# Shaping a minibinder for a carboxymuconolactone decarboxylase-like protein

A glycine on one of this target's helices, lacking a side chain, leaves room on a surface of valine, alanine and isoleucine. The target is a carboxymuconolactone decarboxylase-like domain-containing protein from unclassified Deltaproteobacteria, and the starting binder was an 81-residue, three-helix miniprotein.

Target sequence: MEEKISVLVGIGASVTANCKPCLEFHAKKAREMGLKEEEIQEAIDIGLMVKKGSTDVMRGVIKRVMGRSDATEAYDRPLTCGGSSKTPSCC

Starting binder: PGFFKKDEALKIVKLISDVAKKIMKEQIKALDEAEKKAKDDGEKAEIIKAQKKALKEQLKAFEKGGLKEAEKNVEEMYDEE

In silico complex, binder last:
Amino acid sequence: MEEKISVLVGIGASVTANCKPCLEFHAKKAREMGLKEEEIQEAIDIGLMVKKGSTDVMRGVIKRVMGRSDATEAYDRPLTCGGSSKTPSCC
Amino acid sequence: PGFFKKDEALKIVKLISDVAKKIMKEQIKALDEAEKKAKDDGEKAEIIKAQKKALKEQLKAFEKGGLKEAEKNVEEMYDEE
């Protein structure tokens, strides 16, 4: 059971981390151990859900940066590179 | 779904999260080593720096709350009530 769980966790983590060599290694080991395809697929599905969680966090960050700052500044942004001088900090 | 119950799946989510963070850290370390090997090729080194930076940001996003979102997704996967 412990080795079986370790390999399945490895499969899921490989999917989560987008690591092709890791996934190939753990999947090969799982098949050598005779794990059922349903168990392997379940580990993959869980790994995809973990990966989706990380993506969802990043999408929330993107929304805060891109979607929520539309009119909060009724003044010029504190951007030195956007000043009236053609400063190299923007170029 | 018969191998992992909901409780077991949530425990495995945590284990997967921990191992995935380790893999990402190892990927960053490998990129850092590749950057050093490419120090004489500035164009290649810049590409590797960008890849390393992107992966570091992905790891930060994962650490900031990716586990909670992953737990929600797995709960939905097993809760079909």

All structures here were predicted, and every binding outcome was computed from them rather than measured. Substitutions were always in the binder, and each mutant was compared with its parent, the best design up to that point.

## Valine 13 to isoleucine, isoleucine 16 to tryptophan, glycine 66 to leucine

Ile16 lay against the target's Val9, Gly12, Ala13, Ile46 and Val50. The binder's Val13 also touched Val50, while Gly66 grazed the target's Gly53, Ser54 and Val57. Against the parent, predicted binding was far worse, and no reliable pose emerged. Tryptophan may have been too bulky for this patch, although all three side chains grew.

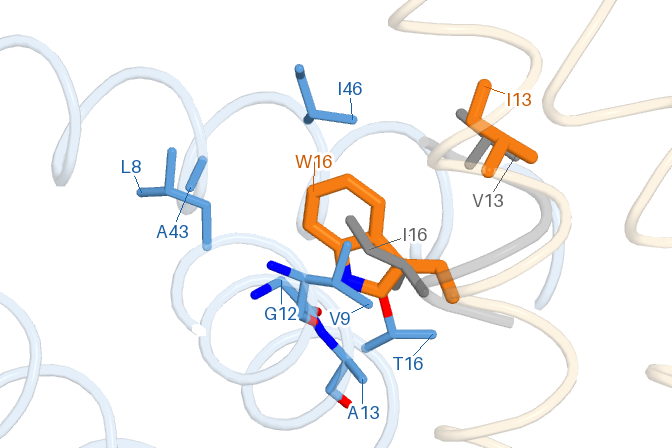
Isoleucine 16 to tryptophan and valine 13 to isoleucine near the target's Gly12 and Ile46, with old side chains gray, new ones orange and target residues blue. The close-ups each come from a single predicted structure, whose polar contacts are dashed; the text counts only contacts that most of the models share.

## Proline 1 to serine, glycine 2 to histidine, alanine 61 to valine

Pro1 and Gly2 brushed the target's Glu42, and Ala61 just reached its Val57 and Met58. Given these substitutions, the mutant was expected to surpass the parent, and replaced it. Val61 packed against the target's Ser54, Val57 and Met58, plausibly filling space that alanine had left, while Ser1 and His2 made little contact. Elsewhere, Ile12 met the target's Ile46 and Asn73 hydrogen-bonded to its Asp56.

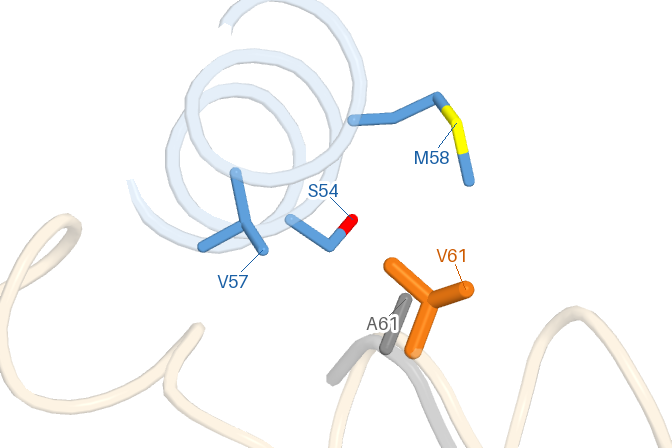
Alanine 61 to valine beside the target's Ser54, Val57 and Met58.

## Isoleucine 16 to alanine, glutamine 27 to valine

Ile16 covered the patch around the target's Gly12, whereas Gln27 skimmed its Ala17, Asn18 and Cys19. With this pair, the binder appeared to bind far less tightly, and the model could not place it with confidence. Alanine probably left too much of the hydrophobic patch unfilled.

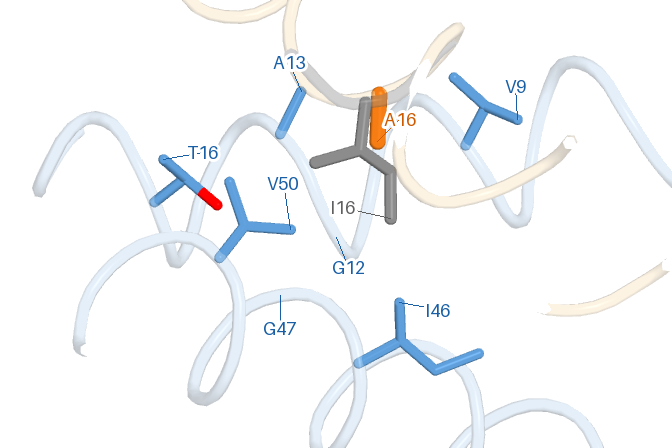
Isoleucine 16 to alanine, overlaid on the parent's pose, near the target's Val9, Gly12 and Ile46.

## Histidine 2 to tyrosine, phenylalanine 4 to histidine, leucine 15 to phenylalanine, tyrosine 78 to asparagine

Phe4 rested on the target's Leu8, Glu42 and Ile46, and Leu15 on its Val9. Tyr78 hydrogen-bonded to that same Glu42, which His2 grazed. Predicted affinity turned out far lower, with no dependable pose. A polar ring at position 4 and a shorter side chain at 78 could each have weakened this end of the interface.

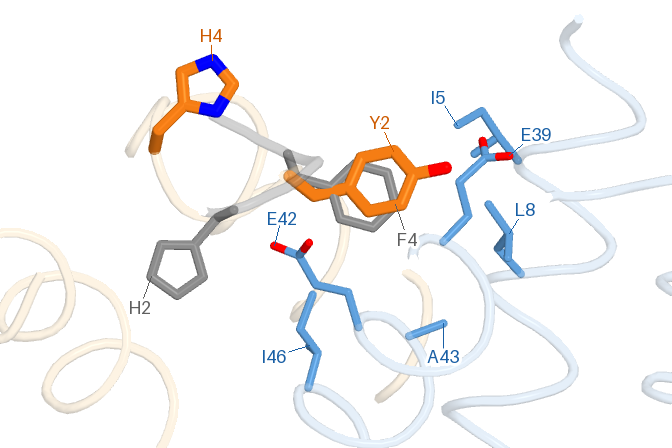
Phenylalanine 4 to histidine and histidine 2 to tyrosine, overlaid on the parent's pose, near the target's Leu8, Glu42 and Ile46.

## Histidine 2 to tyrosine, alanine 70 to threonine, tyrosine 78 to histidine

Ala70 sat on the target's Val50, while His2 brushed its Glu42 and Tyr78 hydrogen-bonded to it. Versus the parent, this mutant was probably a much weaker binder. Tyr2 made a backbone hydrogen bond to Glu42, and Thr70 bonded to the target's backbone at Met49 and Val50. However, His78 lost steady contact, Phe4 left the target's Leu8, and Asn73 lost its bond to Met49. The new bonds apparently could not compensate.

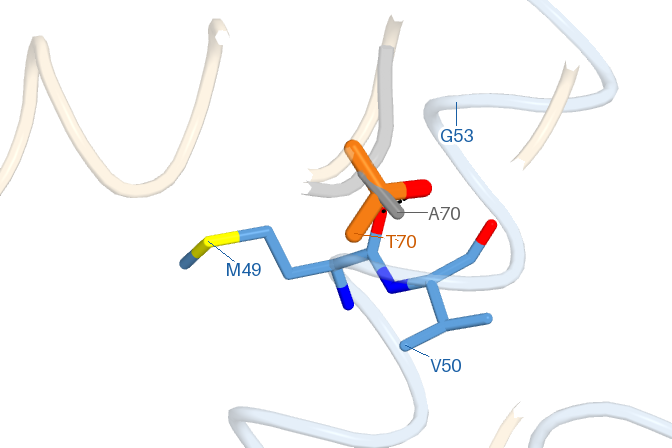
Alanine 70 to threonine beside the target's Met49, Val50 and Gly53.

## Phenylalanine 62 to glutamine, asparagine 73 to aspartate

Phe62 packed against the target's Thr16, Val50 and Ser54, and Asn73 hydrogen-bonded to its Asp56 and Met49 backbone. The resulting binder was predicted to be looser than the parent. Gln62 traded packing for a hydrogen bond to Ser54. Asp73 formed a salt bridge with the target's Lys52 but lost both earlier bonds, and was probably repelled by Asp56.

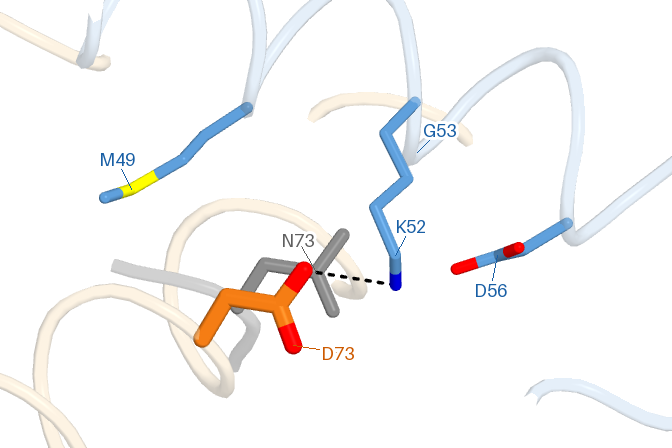
Asparagine 73 to aspartate near the target's Met49, Lys52 and Asp56.

## Leucine 15 to methionine, alanine 70 to glutamate

Leu15 touched the target's Val9, and Ala70 its Val50. Computed binding was roughly equivalent, so the parent stayed. Both contacts survived, and Met15 also reached the target's Met1. Gains and losses elsewhere may have cancelled out.

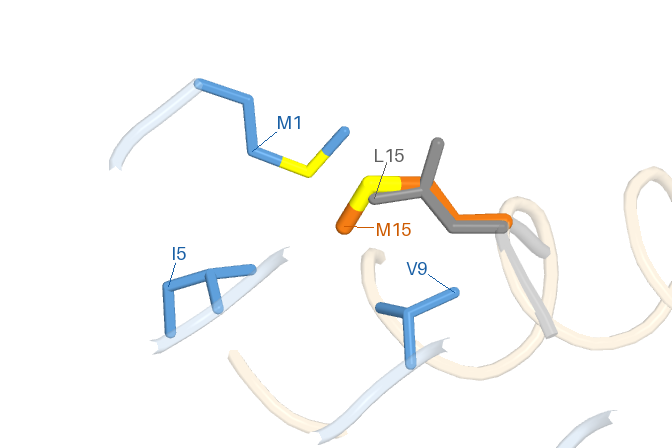
Leucine 15 to methionine near the target's Met1, Ile5 and Val9.

## Isoleucine 23 to methionine

Ile23 lay on the target's Ala13, Ala17 and Cys19. Given methionine, the mutant was expected to roughly equal the parent, and was not kept. Met23 exchanged Cys19 for the target's Ser14 and Cys22, suggesting that this spot accepted either hydrophobic shape.

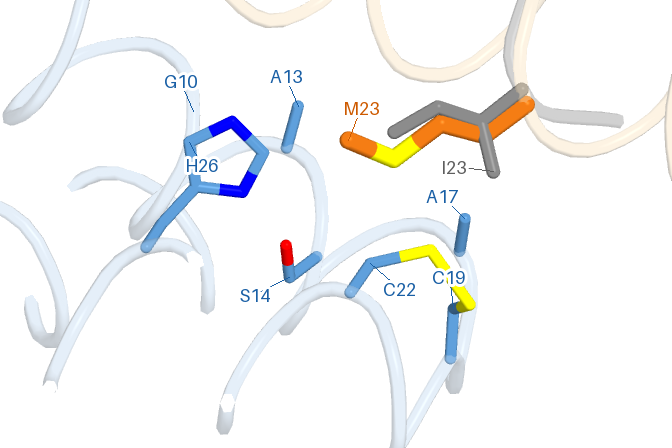
Isoleucine 23 to methionine among the target's Ala13, Ser14, Ala17, Cys19 and Cys22.

## Glycine 66 to methionine, valine 74 to leucine, tyrosine 78 to arginine

Gly66 skimmed the target's Gly53, Ser54 and Val57, Val74 touched its Met49, and Tyr78 bonded to its Glu42. With these substitutions, the modelled binder appeared to hold far less tightly. Met66 packed on the target's Val50, Gly53 and Ser54, Leu74 kept Met49, and Arg78 formed a salt bridge with Glu42. The new contacts did not explain the drop, though Asn73 lost its bond to the Met49 backbone.

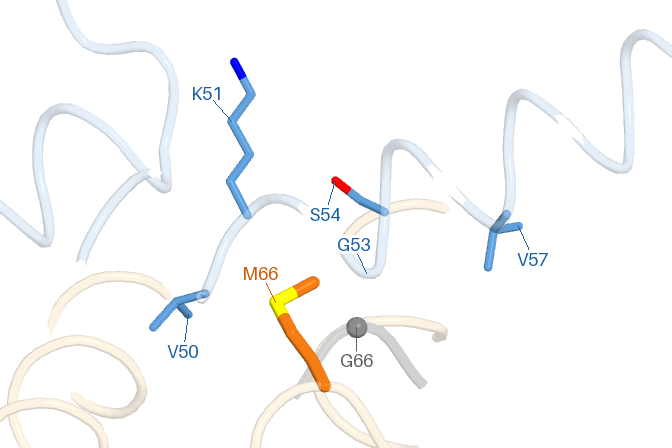
Glycine 66 to methionine facing the target's Val50, Gly53 and Ser54.

## Phenylalanine 3 to valine, valine 13 to alanine, isoleucine 47 to glutamate, phenylalanine 62 to leucine

Phe3 packed on the target's Glu39, Val13 on its Val50, and Phe62 on its Thr16, Val50 and Ser54. Ile47 had no lasting contact. Predicted affinity came out higher, and this mutant became the parent. Val3 kept a backbone bond to the target's Glu42 and added its Glu38. The binder's Ala13 and Leu62 touched only lightly, and Glu47 had no steady partner. Contacts offered no clear reason for the gain, but bulk at positions 3, 13 and 62 seemed dispensable.

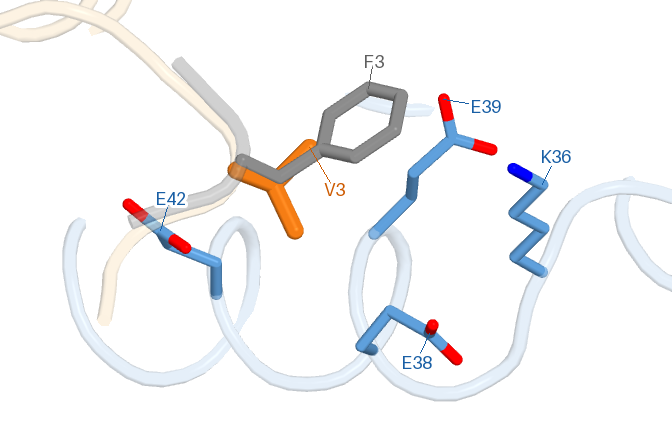
Phenylalanine 3 to valine beside the target's Glu38, Glu39 and Glu42.

## Glutamine 58 to glutamate, glutamate 69 to glutamine

Gln58 had no steady partner, while Glu69 lay against the target's Gly53, Val57 and negatively charged Asp56. Versus the parent, the mutant was predicted to be the stronger binder, and was carried forward. Gln69 stayed on Gly53 and Asp56, and Glu58 made no lasting contact. Relief of charge repulsion was the likeliest reason, though neither substitution was tested alone.

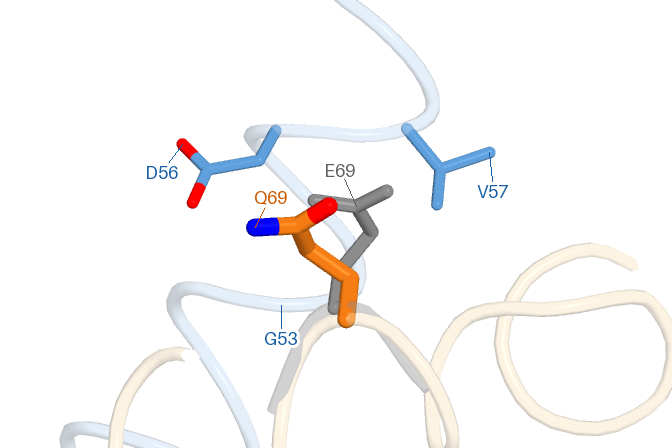
Glutamate 69 to glutamine beside the target's Gly53, Asp56 and Val57.

## Alanine 9 to valine, isoleucine 16 to arginine

Ala9 grazed the target's Ile46, and Ile16 occupied the patch around its Gly12, now including Gly47. The result was modelled as a far looser binder, with no trustworthy pose. Burying a long, charged arginine among nonpolar residues was probably costly.

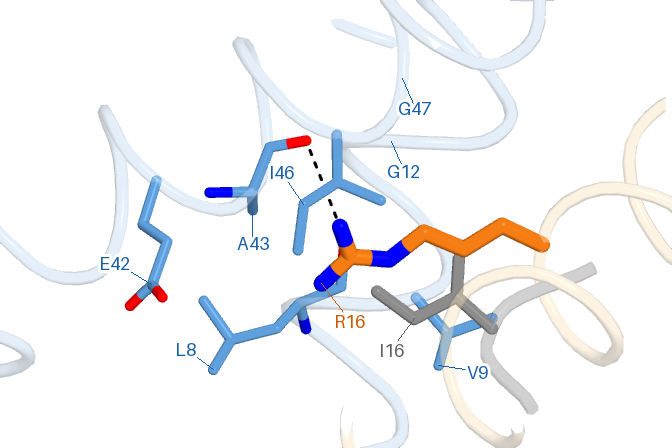
Isoleucine 16 to arginine near the target's Val9, Gly12 and Ile46.

## Alanine 20 to isoleucine, glycine 65 to alanine, alanine 70 to threonine

Ala20 sat on the target's Ala13 and Thr16, Gly65 brushed its Val57, and Ala70 touched its Val50. Predicted binding was worse than the parent's. Ile20 kept the same partners, Ala65 packed on Val57, and Thr70 bonded to the Val50 backbone. Yet the binder's Ile16, Val19 and Ile23 each lost a contact, so Ile20 may have wedged the first helix away.

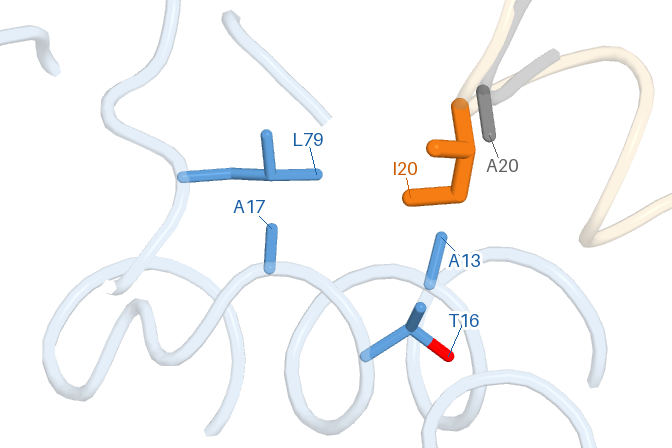
Alanine 20 to isoleucine, with the parent overlaid on the new pose, near the target's Ala13, Thr16 and Ala17.

## Valine 3 to lysine, leucine 15 to aspartate, methionine 77 to phenylalanine

Val3 touched the target's Glu38 and Glu39, Leu15 its Val9, and Met77 its Asp45. Given these substitutions, the mutant was expected to fall short of the parent in binding. Lys3 kept its contacts without forming a salt bridge, and Phe77 shifted to the target's Met49. Asp15 put a charge against nonpolar Val9, a plausible penalty.

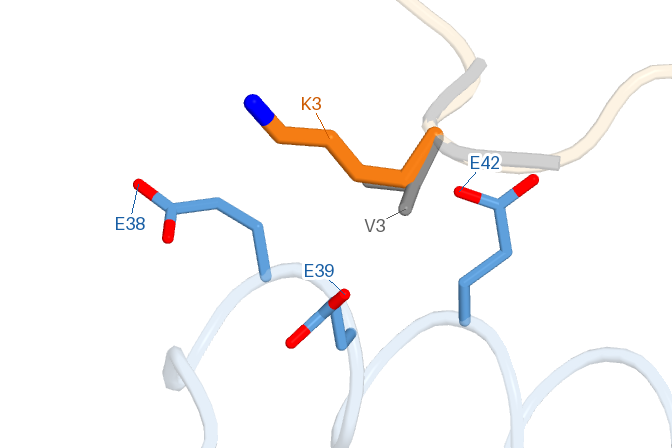
Valine 3 to lysine beside the target's Glu38, Glu39 and Glu42.

## Alanine 13 to valine, valine 19 to asparagine, asparagine 73 to histidine, tyrosine 78 to isoleucine

The binder's Ala13 grazed the target's Ile46 and Val50, and Val19 packed on the target's Val9 and Ala13. Asn73 bonded to the target's Asp56, and Tyr78 to its Glu42. With all four replaced, modelled binding appeared far weaker. Val13 still made only light contact and His73 kept the Asp56 bond, but Asn19 left the target's Ala13. Both Ile78 and the Phe4 backbone lacked the bond to Glu42, which probably loosened that end.

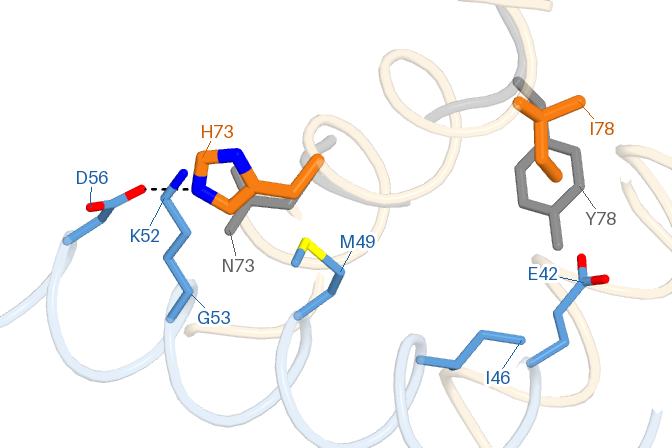
Asparagine 73 to histidine and tyrosine 78 to isoleucine near the target's Glu42, Met49 and Asp56.

## Histidine 2 to glutamine, glycine 66 to lysine, methionine 77 to leucine

His2 brushed the target's Glu42, Gly66 skimmed its Gly53, Ser54 and Val57, and Met77 touched its Asp45. Computed affinity turned out far lower. Gln2 changed little and Leu77 added the target's Met49, but Lys66 found no steady partner and Val61 lost Val57. A side chain at position 66 may have disturbed the close approach that glycine allowed.

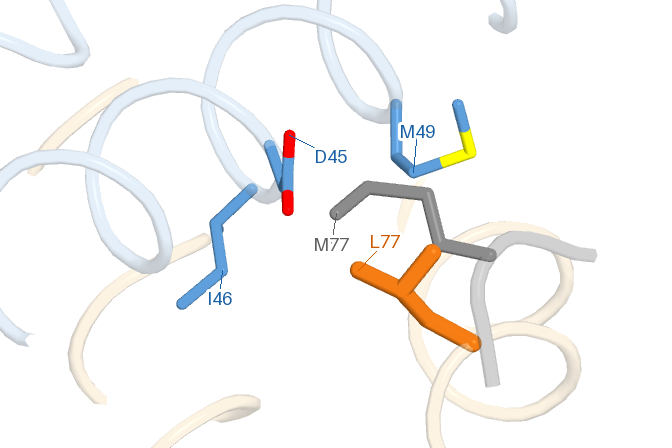
Methionine 77 to leucine beside the target's Asp45, Ile46 and Met49.

## Glutamate 26 to lysine

Glu26 had no lasting contact with the target. Versus the parent, the mutant was predicted to bind more strongly, and took its place. Lys26 packed against Cys90 in the target's C-terminal tail, and Gln69 regained the target's Val57. Lysine's long aliphatic stem may have helped extend the interface.

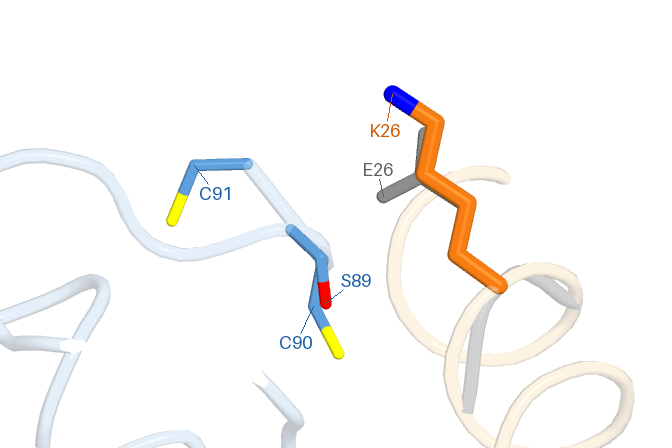
Glutamate 26 to lysine, with the parent overlaid on the new pose, near the target's Ser89, Cys90 and Cys91.

## Phenylalanine 4 to lysine, leucine 15 to valine, isoleucine 16 to leucine, leucine 62 to tryptophan

Phe4 rested on the target's Leu8, Glu42 and Ile46, Leu15 on its Met1 and Val9, and Ile16 around its Gly12. Leu62 grazed the target's Val50 and Ser54. This combination was predicted to be a far looser binder, with no convincing pose. Losing the Phe4 ring could have been responsible, so leucine at 16 remained hard to judge.

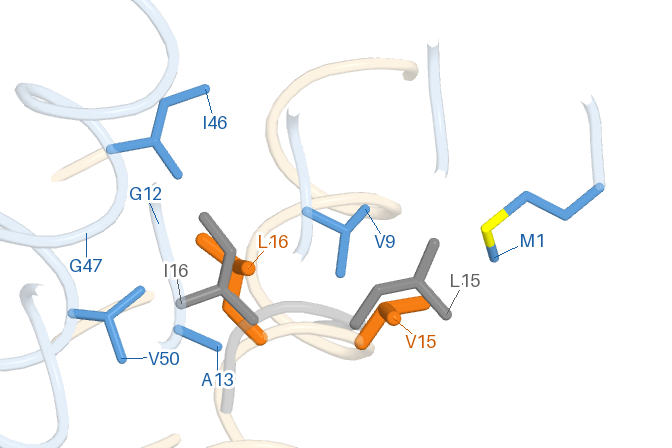
Isoleucine 16 to leucine and leucine 15 to valine near the target's Met1, Val9, Gly12 and Ile46.

## What the target wants from a binder

The best design was the glutamate 26 to lysine mutant, with a confidently modelled interface and far better predicted binding than the start. It also carried Ser1, His2, Val3, Ala13, Glu47, Glu58, Val61, Leu62 and Gln69.

Final binder: SHVFKKDEALKIAKLISDVAKKIMKKQIKALDEAEKKAKDDGEKAEEIKAQKKALKEELKVLEKGGLKQAEKNVEEMYDEE

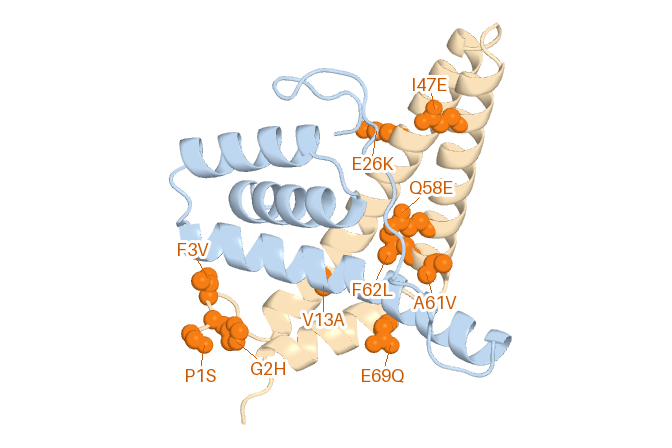
The final complex, with the target pale blue, the binder pale orange and side chains that differ from the start as orange spheres.

The predictions favored a hydrophobic core of contacts: Ile16 over the target's Gly12, Phe4 on its Leu8 and Ile46, and nonpolar residues at binder positions 15, 19 and 23. Val61 suited the target's Val57, and Tyr78 supplied a hydrogen bond to its Glu42. Every mutant that replaced Phe4, Ile16, Gly66 or Tyr78 fared far worse, although always alongside other substitutions.

Beside the target's Asp56, the models preferred neutral amides, Gln69 and Asn73. At the edge they favored Lys26, the only gain traced to a single substitution, and the final model paired Glu58 with the target's Arg77. They argued against bulk at binder positions 20 and 66, charge against the hydrophobic patch, and acidic side chains facing Asp56.